Minibinder variants against Acinetobacter baylyi superoxide dismutase [Mn]

The target is the manganese superoxide dismutase of Acinetobacter baylyi.

Target sequence: EFKQAPLPYATNALQPAIDQQTMEIHYGKHHKAYVDNLNAQIKTYPELDKTDLIQLQKQISKYNTAVRNNGGGHFNHTFFWESLAATNKTGQPSPALVKQITQDFGSLDAFKQKFNEAASGRFGSGWAWLIVTPNGKLAVTSTPNQDNPLMDLSETKGTPLLGLDVWEHAYYLKYQNRRADYIKAFWSVVNWNKVNERYNEAIKK

Starting binder sequence: QTEREIYQAIVRYLYQIDRVELQIRDVHQAGNDRRAMRALRRERAGIYRKLNRARREQARVRAQ

Backbone model:
């Protein structure tokens, strides 16, 4: 069955960008519920008991809505926690990543602006992503609800490098309706060391 | 305890917001029926009012 990995840092470690109470609820309630609800689907789909979470995303069209929502939710939140770090542990984008961002977006600032637009403009609840597309180029996209770019049903497919949760539960307690302030603060807690690792893995052939 | 009860209410309201947001997306994707959308937005507004009240009460209790 699926397990919830421990949070990589204390619940107050991402302050002031993400408040401690949000981290406690988001990880301890929302993510836990996605894991519990996904495991509840094992009685309907016994093979899920031994299914790899990443492979589940790639095969999501084989499963019902509950598996899609809760399997996506579990993947997305696991991915999200690893995408973040305390400000003194973020590192910086590697030279290789900066080169590719510059080629594909024009500059790091242009990339961040495009990402901010995807995150702020997502209708309703969802996620904004930096991905590596199958042709090796970087792209920015957003997905609804708990969908993600690994899903075989996704309109824009790719290997995610960075994800930002824009569900209200991710920011409402500190930021209320000010999603843009949340997105601005997010950049101070991006785990660039992890993004660099994901990029290096994604371009291996 | 009152602080514990406020915390649990906040958790419930956040879950209720999540549910209503999913329903709003479904209505939008299915053709944006005006009556259904209006009802969901009204429900959402009510949940936000309760959530904001709980947040203010939490702040008041913690300041004491």
């Amino acid at each position: 069955e699926f397990k919830q990995a421990p949070l990589p840092y204390a619940t107050n470690a991402l302050q002031p960008a993400i408040d401690q109470q949000t981290m406690e609820i988001h990880y301890g309630k929302h993510h836990k519920a996605y894991v519990d609800n996904l495991n509840a689907q094992i009685k309907t789909y016994p093979e899920l008991d031994k299914t790899d979470l990443i492979q589940l995303q790639k095969q999501i069209s084989k499963y019902n809505t509950a598996v899609r929502n809760n399997g996506g939710g579990h993947f997305n939140h696991t991915f999200f926690w690893e995408s973040l770090a305390a400000t003194n542990k973020t590192g910086q984008p590697s030279p290789a990543l900066v080169k590719q961002i510059t080629q594909d977006f024009g500059s790091l600032d242009a990339f961040k602006q495009k990402f901010n637009e995807a995150a702020s403009g997502r209708f309703g609840s969802g996620w904004a992503w930096l991905i590596v597309t199958p042709n090796g180029k970087l792209a920015v996209t957003s997905t609804p609800n708990q969908d993600n770019p690994l899903m075989d049903l996704s309109e824009t497919k790719g290997t995610p490098l960075l994800g930002l949760d824009v569900w209200e539960h991710a920011y409402y307690l500190k930021y209320q309706n000010r999603r843009a302030d949340y997105i601005k603060a997010f950049w101070s807690v991006v785990n660039w060391n992890k993004v660099n690792e994901r990029y290096n893995e994604a371009i291996k052939k | 305890q009152t602080e514990r009860e406020i915390y649990q209410a906040i958790v419930r309201y956040l879950y209720q917001i999540d549910r209503v947001e999913l329903q709003i997306r479904d209505v939008h994707q299915a053709g944006n029926d005006r009556r259904a959308m209006r009802a969901l937005r009204r429900e959402r507004a009510g949940i936000y009012r309760k959530l904001n009240r709980a947040r203010r009460e939490q702040a008041r209790v913690r300041a004491q």

All structures and binding outcomes here are computed predictions, with no experimental measurements behind them.

1. V11Y enlarges a residue on binder helix 1 that rests against target I25 and K29. The mutant probably scores below the starting design, which remains the baseline. Y11 keeps both contacts and reaches target H30, but binder Y15 loses its hold on K29 and H30, including a backbone hydrogen bond. The new ring seems to displace its neighbour one turn along, a cost that contacts gained elsewhere may not cover.

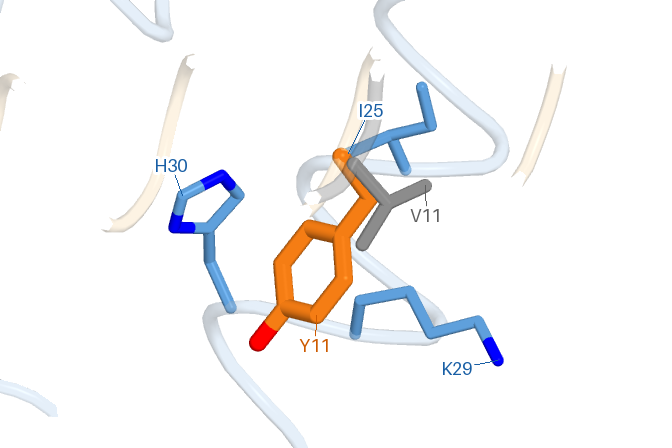
V11Y beside target I25, K29 and H30, with the old side chain gray, the new one orange and target residues blue. These views use one predicted model apiece and draw its polar contacts as dashes; the text goes by what most predictions agree on, which may be fewer bonds.

2. Y48H changes a ring on binder helix 2 that lies against target Y172. Computed binding goes up, and the mutant becomes the baseline. H48 still touches Y172 and adds a hydrogen bond to target E168, which also gains a contact with binder I17 and a salt bridge with binder R44. The smaller, polar ring plausibly lets these side chains gather around the carboxylate.

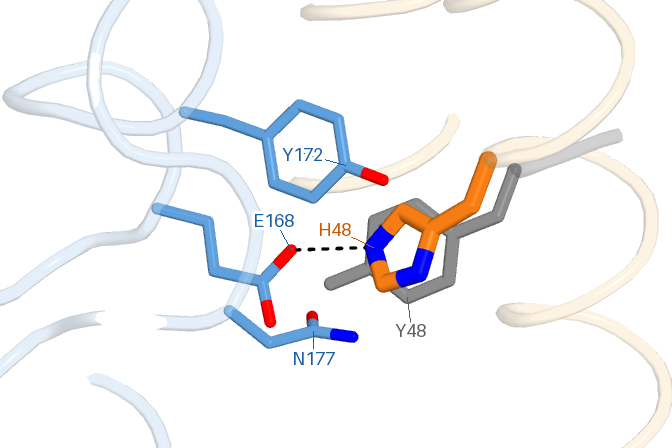
Y48H with target E168, Y172 and N177.

3. E21F removes an acid from binder helix 1 that touches target S125 and E168, hydrogen bonding to the E168 backbone while sitting near its negative charge. The substitution is predicted to be tolerated, with no gain, so the baseline stays. F21 meets target G124 and E168, while the binder loses the R44 salt bridge and the hydrogen bond from D18 to target H30. These losses may cancel any relief from repulsion.

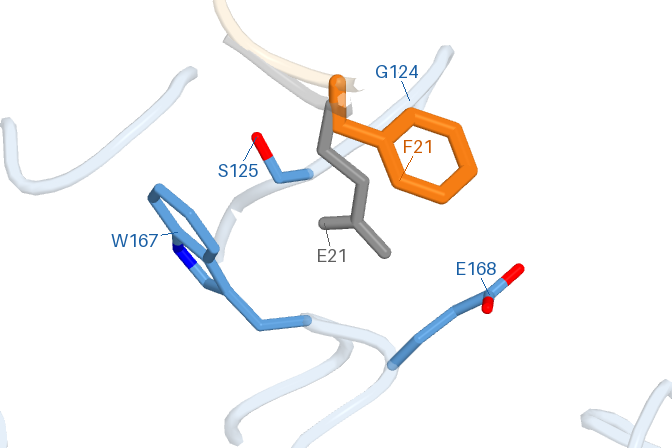
E21F with target G124, S125, W167 and E168.

4. N52V replaces an amide on binder helix 2 that hydrogen bonds to target Y172. The mutant scores about level with the baseline and is set aside. V52 makes no lasting contact, and binder R55 loses its bond to the backbone of target L173. Binder H48 now hydrogen bonds to Y172, which may compensate.

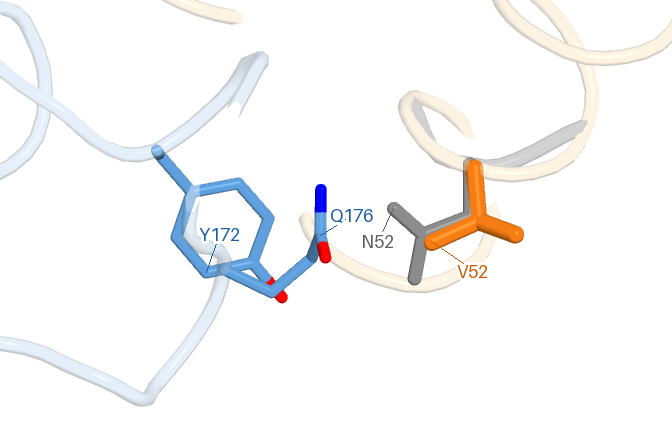
N52V with target Y172 and Q176.

5. R55M alters a residue on binder helix 2 that touches target L173 and Q176 and hydrogen bonds to the L173 backbone. It slightly outperforms the baseline in silico and is carried forward alongside Y48H. M55 gives up that bond and lies against target Y172 and L173. A flexible, uncharged side chain probably suits this hydrophobic patch a little better.

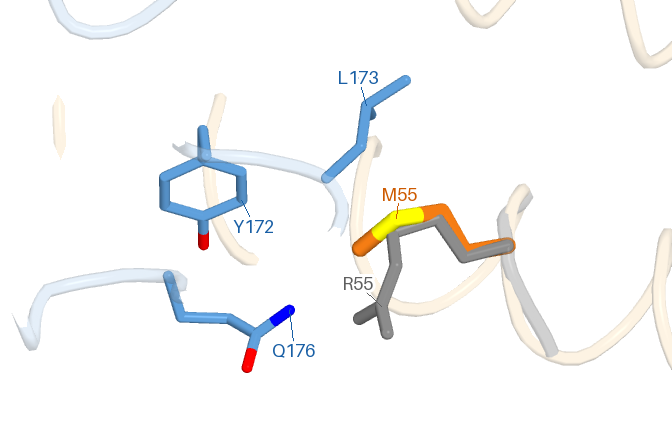
R55M with target Y172, L173 and Q176.

6. E21K reverses the charge of the binder glutamate that touches target E168 and bonds to its backbone. Computed binding hardly moves, and the substitution is not kept. K21 forms a salt bridge with E168 and touches target G124, but also approaches the positive charge of target R179. Exchanging one repulsion for another, with some packing lost at target F123 and L173, could explain the tie.

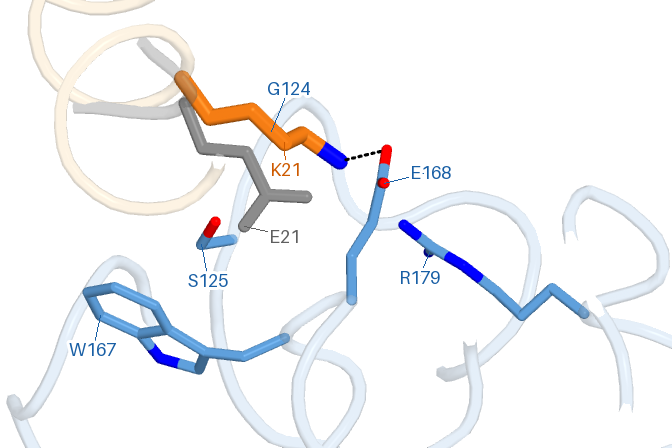
E21K with target G124, S125, W167, E168 and R179.

7. R25N shortens a side chain on binder helix 1 that contacts target P144 and lies near the like charge of target R122. The substitution is predicted to be slightly advantageous and joins the baseline. N25 hydrogen bonds to the target's S125 backbone and to N145, against which it also rests, while binder M37 reaches target F123. The gain may reflect both the new bonds and the removal of a repelling charge.

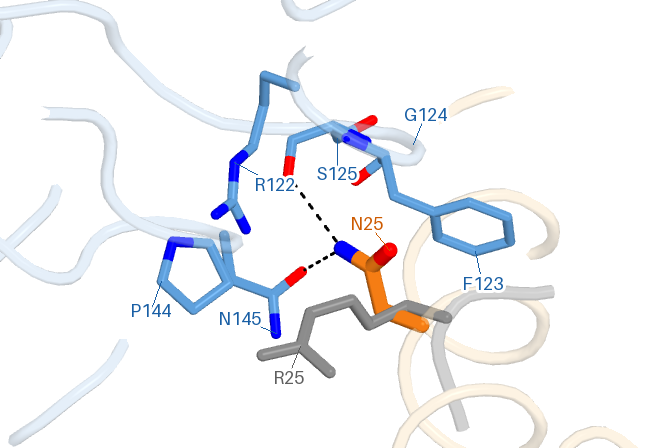
R25N with target R122, F123, G124, S125, P144 and N145.

8. D18P replaces an aspartate on binder helix 1 that hydrogen bonds to target H30 and H169 and sits against W167 and H169. Computed binding goes down, so D18 stays. Proline still touches W167 and H169 but makes neither hydrogen bond. It also lacks the backbone NH that a helix normally uses, so lost polar contacts and helix strain could both contribute.

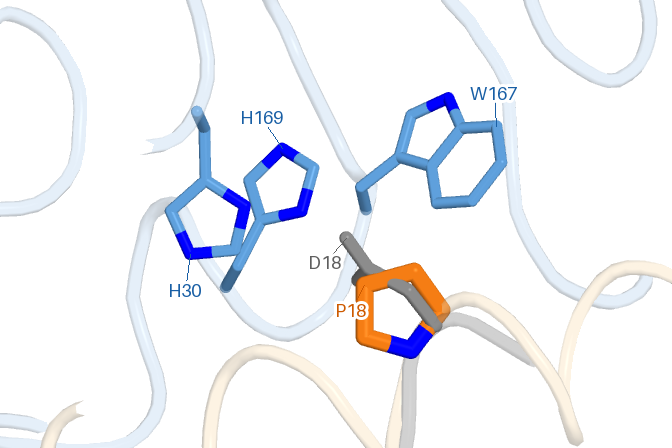
D18P with target H30, W167 and H169.

9. H28Y puts a larger ring where binder helix 1 meets target F123. The prediction is essentially unchanged, and the baseline keeps H28. Y28 touches the same phenylalanine and finds no new partner, suggesting that the extra size and hydroxyl add little.

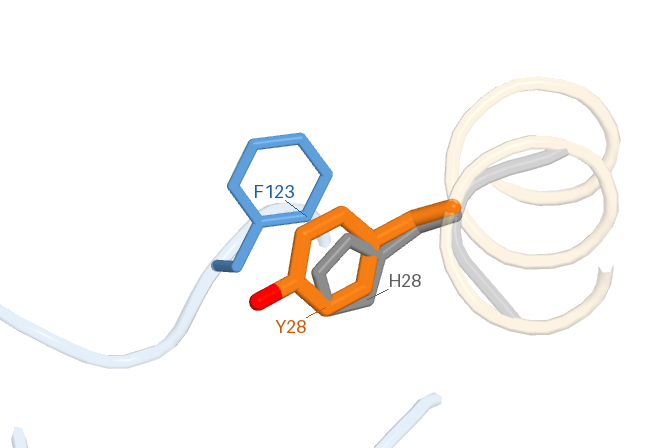
H28Y with target F123.

10. L51F introduces an aromatic ring on binder helix 2, where leucine contacts target Y172 and L173. The mutant underperforms the baseline in silico and is dropped. F51 retains both partners, but binder Y7, I10 and L14 lose contact with target Q21, L173 and H169, respectively. The added bulk may nudge helix 1 away from the target, outweighing new hydrogen bonds from binder H48 and R62.

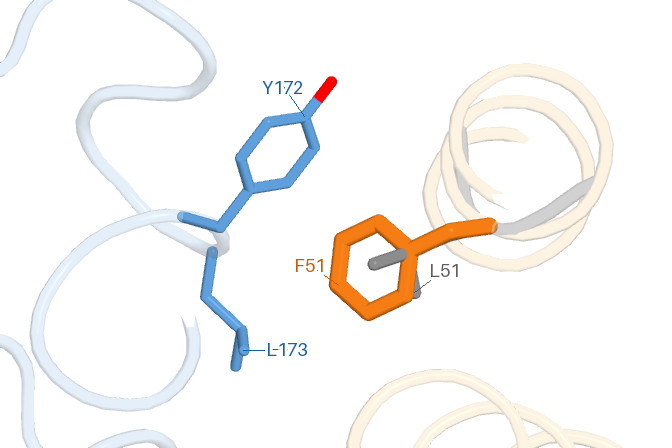
L51F with target Y172 and L173.

11. Y15F removes the hydroxyl from a residue on binder helix 1 that leans on target K29 and H30 and hydrogen bonds to the K29 backbone. Computed binding holds roughly steady, and the baseline is unchanged. F15 loses the bond but keeps both neighbours and adds target A33. The ring therefore appears to matter more than its hydroxyl, although contacts also shift elsewhere.

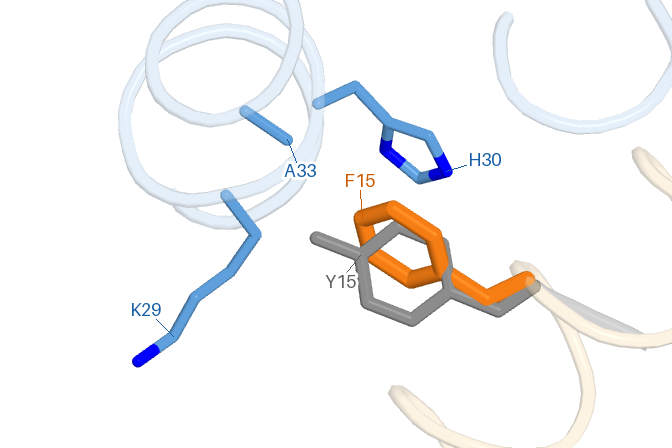
Y15F with target K29, H30 and A33.

12. E21T places a small, neutral side chain where the binder glutamate touches target S125 and E168. The mutant scores on a par with the baseline and is not adopted. T21 contacts target G124 and S125 without the charge conflict, but binder L14, L22 and N25 each lose some packing. The two effects may offset each other.

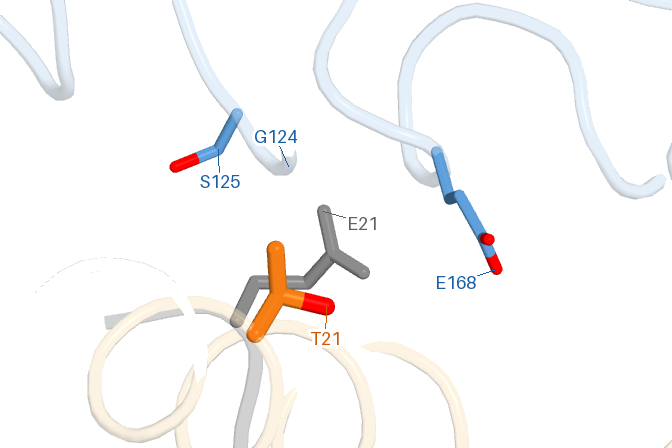
E21T with target G124, S125 and E168.

13. H28L swaps the binder ring beside target F123 for a branched aliphatic side chain. This is predicted to be tolerated without benefit, leaving the baseline in place. L28 maintains the F123 contact, although binder I24 and M37 lose theirs. An aromatic ring seems unnecessary at this position.

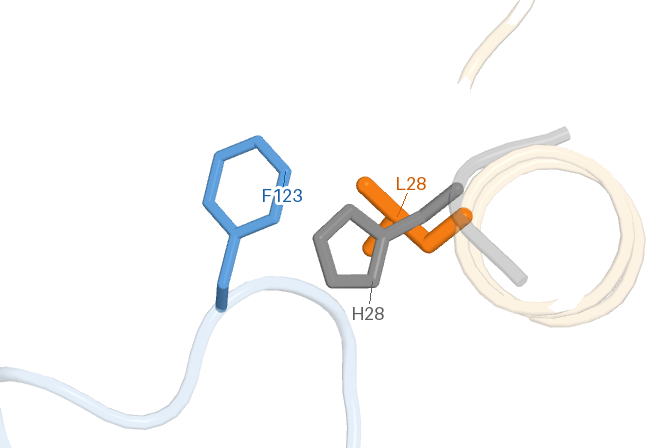
H28L with target F123.

14. E21D shortens the binder acid next to target S125 and E168 while preserving its charge. In silico the mutant performs much like the baseline, which keeps E21. D21 hydrogen bonds to S125 but remains close to the negative charge of E168, and binder L14, I17 and M37 each lose a contact. As with the other substitutions here, the interface seems to rearrange without net benefit.

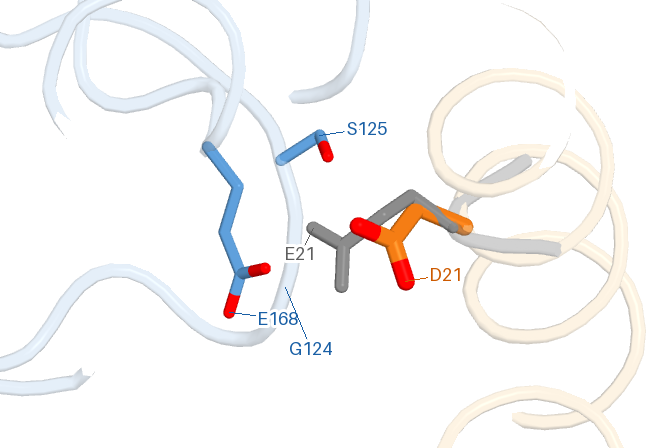
E21D with target G124, S125 and E168.

The best design overall is mutant 7, which combines Y48H, R55M and R25N. Its computed binding is far above that of the starting design, and its interface is predicted with confidence.

Final binder sequence: QTEREIYQAIVRYLYQIDRVELQINDVHQAGNDRRAMRALRRERAGIHRKLNRAMREQARVRAQ

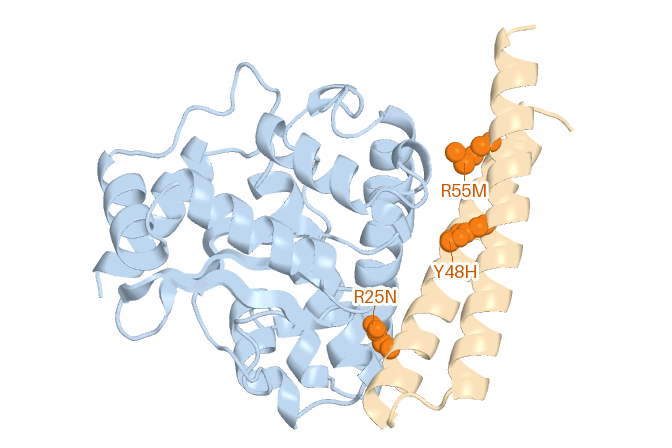
The whole final complex, with the target pale blue, the binder pale orange and the side chains changed by R25N, Y48H and R55M as orange spheres.

The predictions favor a binder that lays two helices on this target and meets its polar groups with compact hydrogen-bonding side chains. Binder D18 pairs with target H30 and H169, and a neutral N25 pairs with target S125 and N145. Histidine at binder position 48, the clearest single improvement, joins R44 in engaging target E168.

Around these bonds, the models favor nonpolar packing of the right size. That means a small residue such as valine at binder position 11 against target I25 and K29, and a ring, tyrosine or phenylalanine, at 15 against target K29 and H30. The target's Y172 and L173 patch prefers leucine to phenylalanine at binder position 51 and, slightly, methionine to arginine at 55. Binder Y7, I10, L14, I17, L22, I24 and M37 supply further packing, though no mutant tests them directly.

Other binder positions look permissive: computed binding is similar with E, F, K, T or D at 21, with H, Y or L at 28, and with N or V at 52. The predictions argue against proline at 18, a bulky ring at 51 and probably one at 11, where the larger side chains keep their own contacts while other binder residues lose theirs.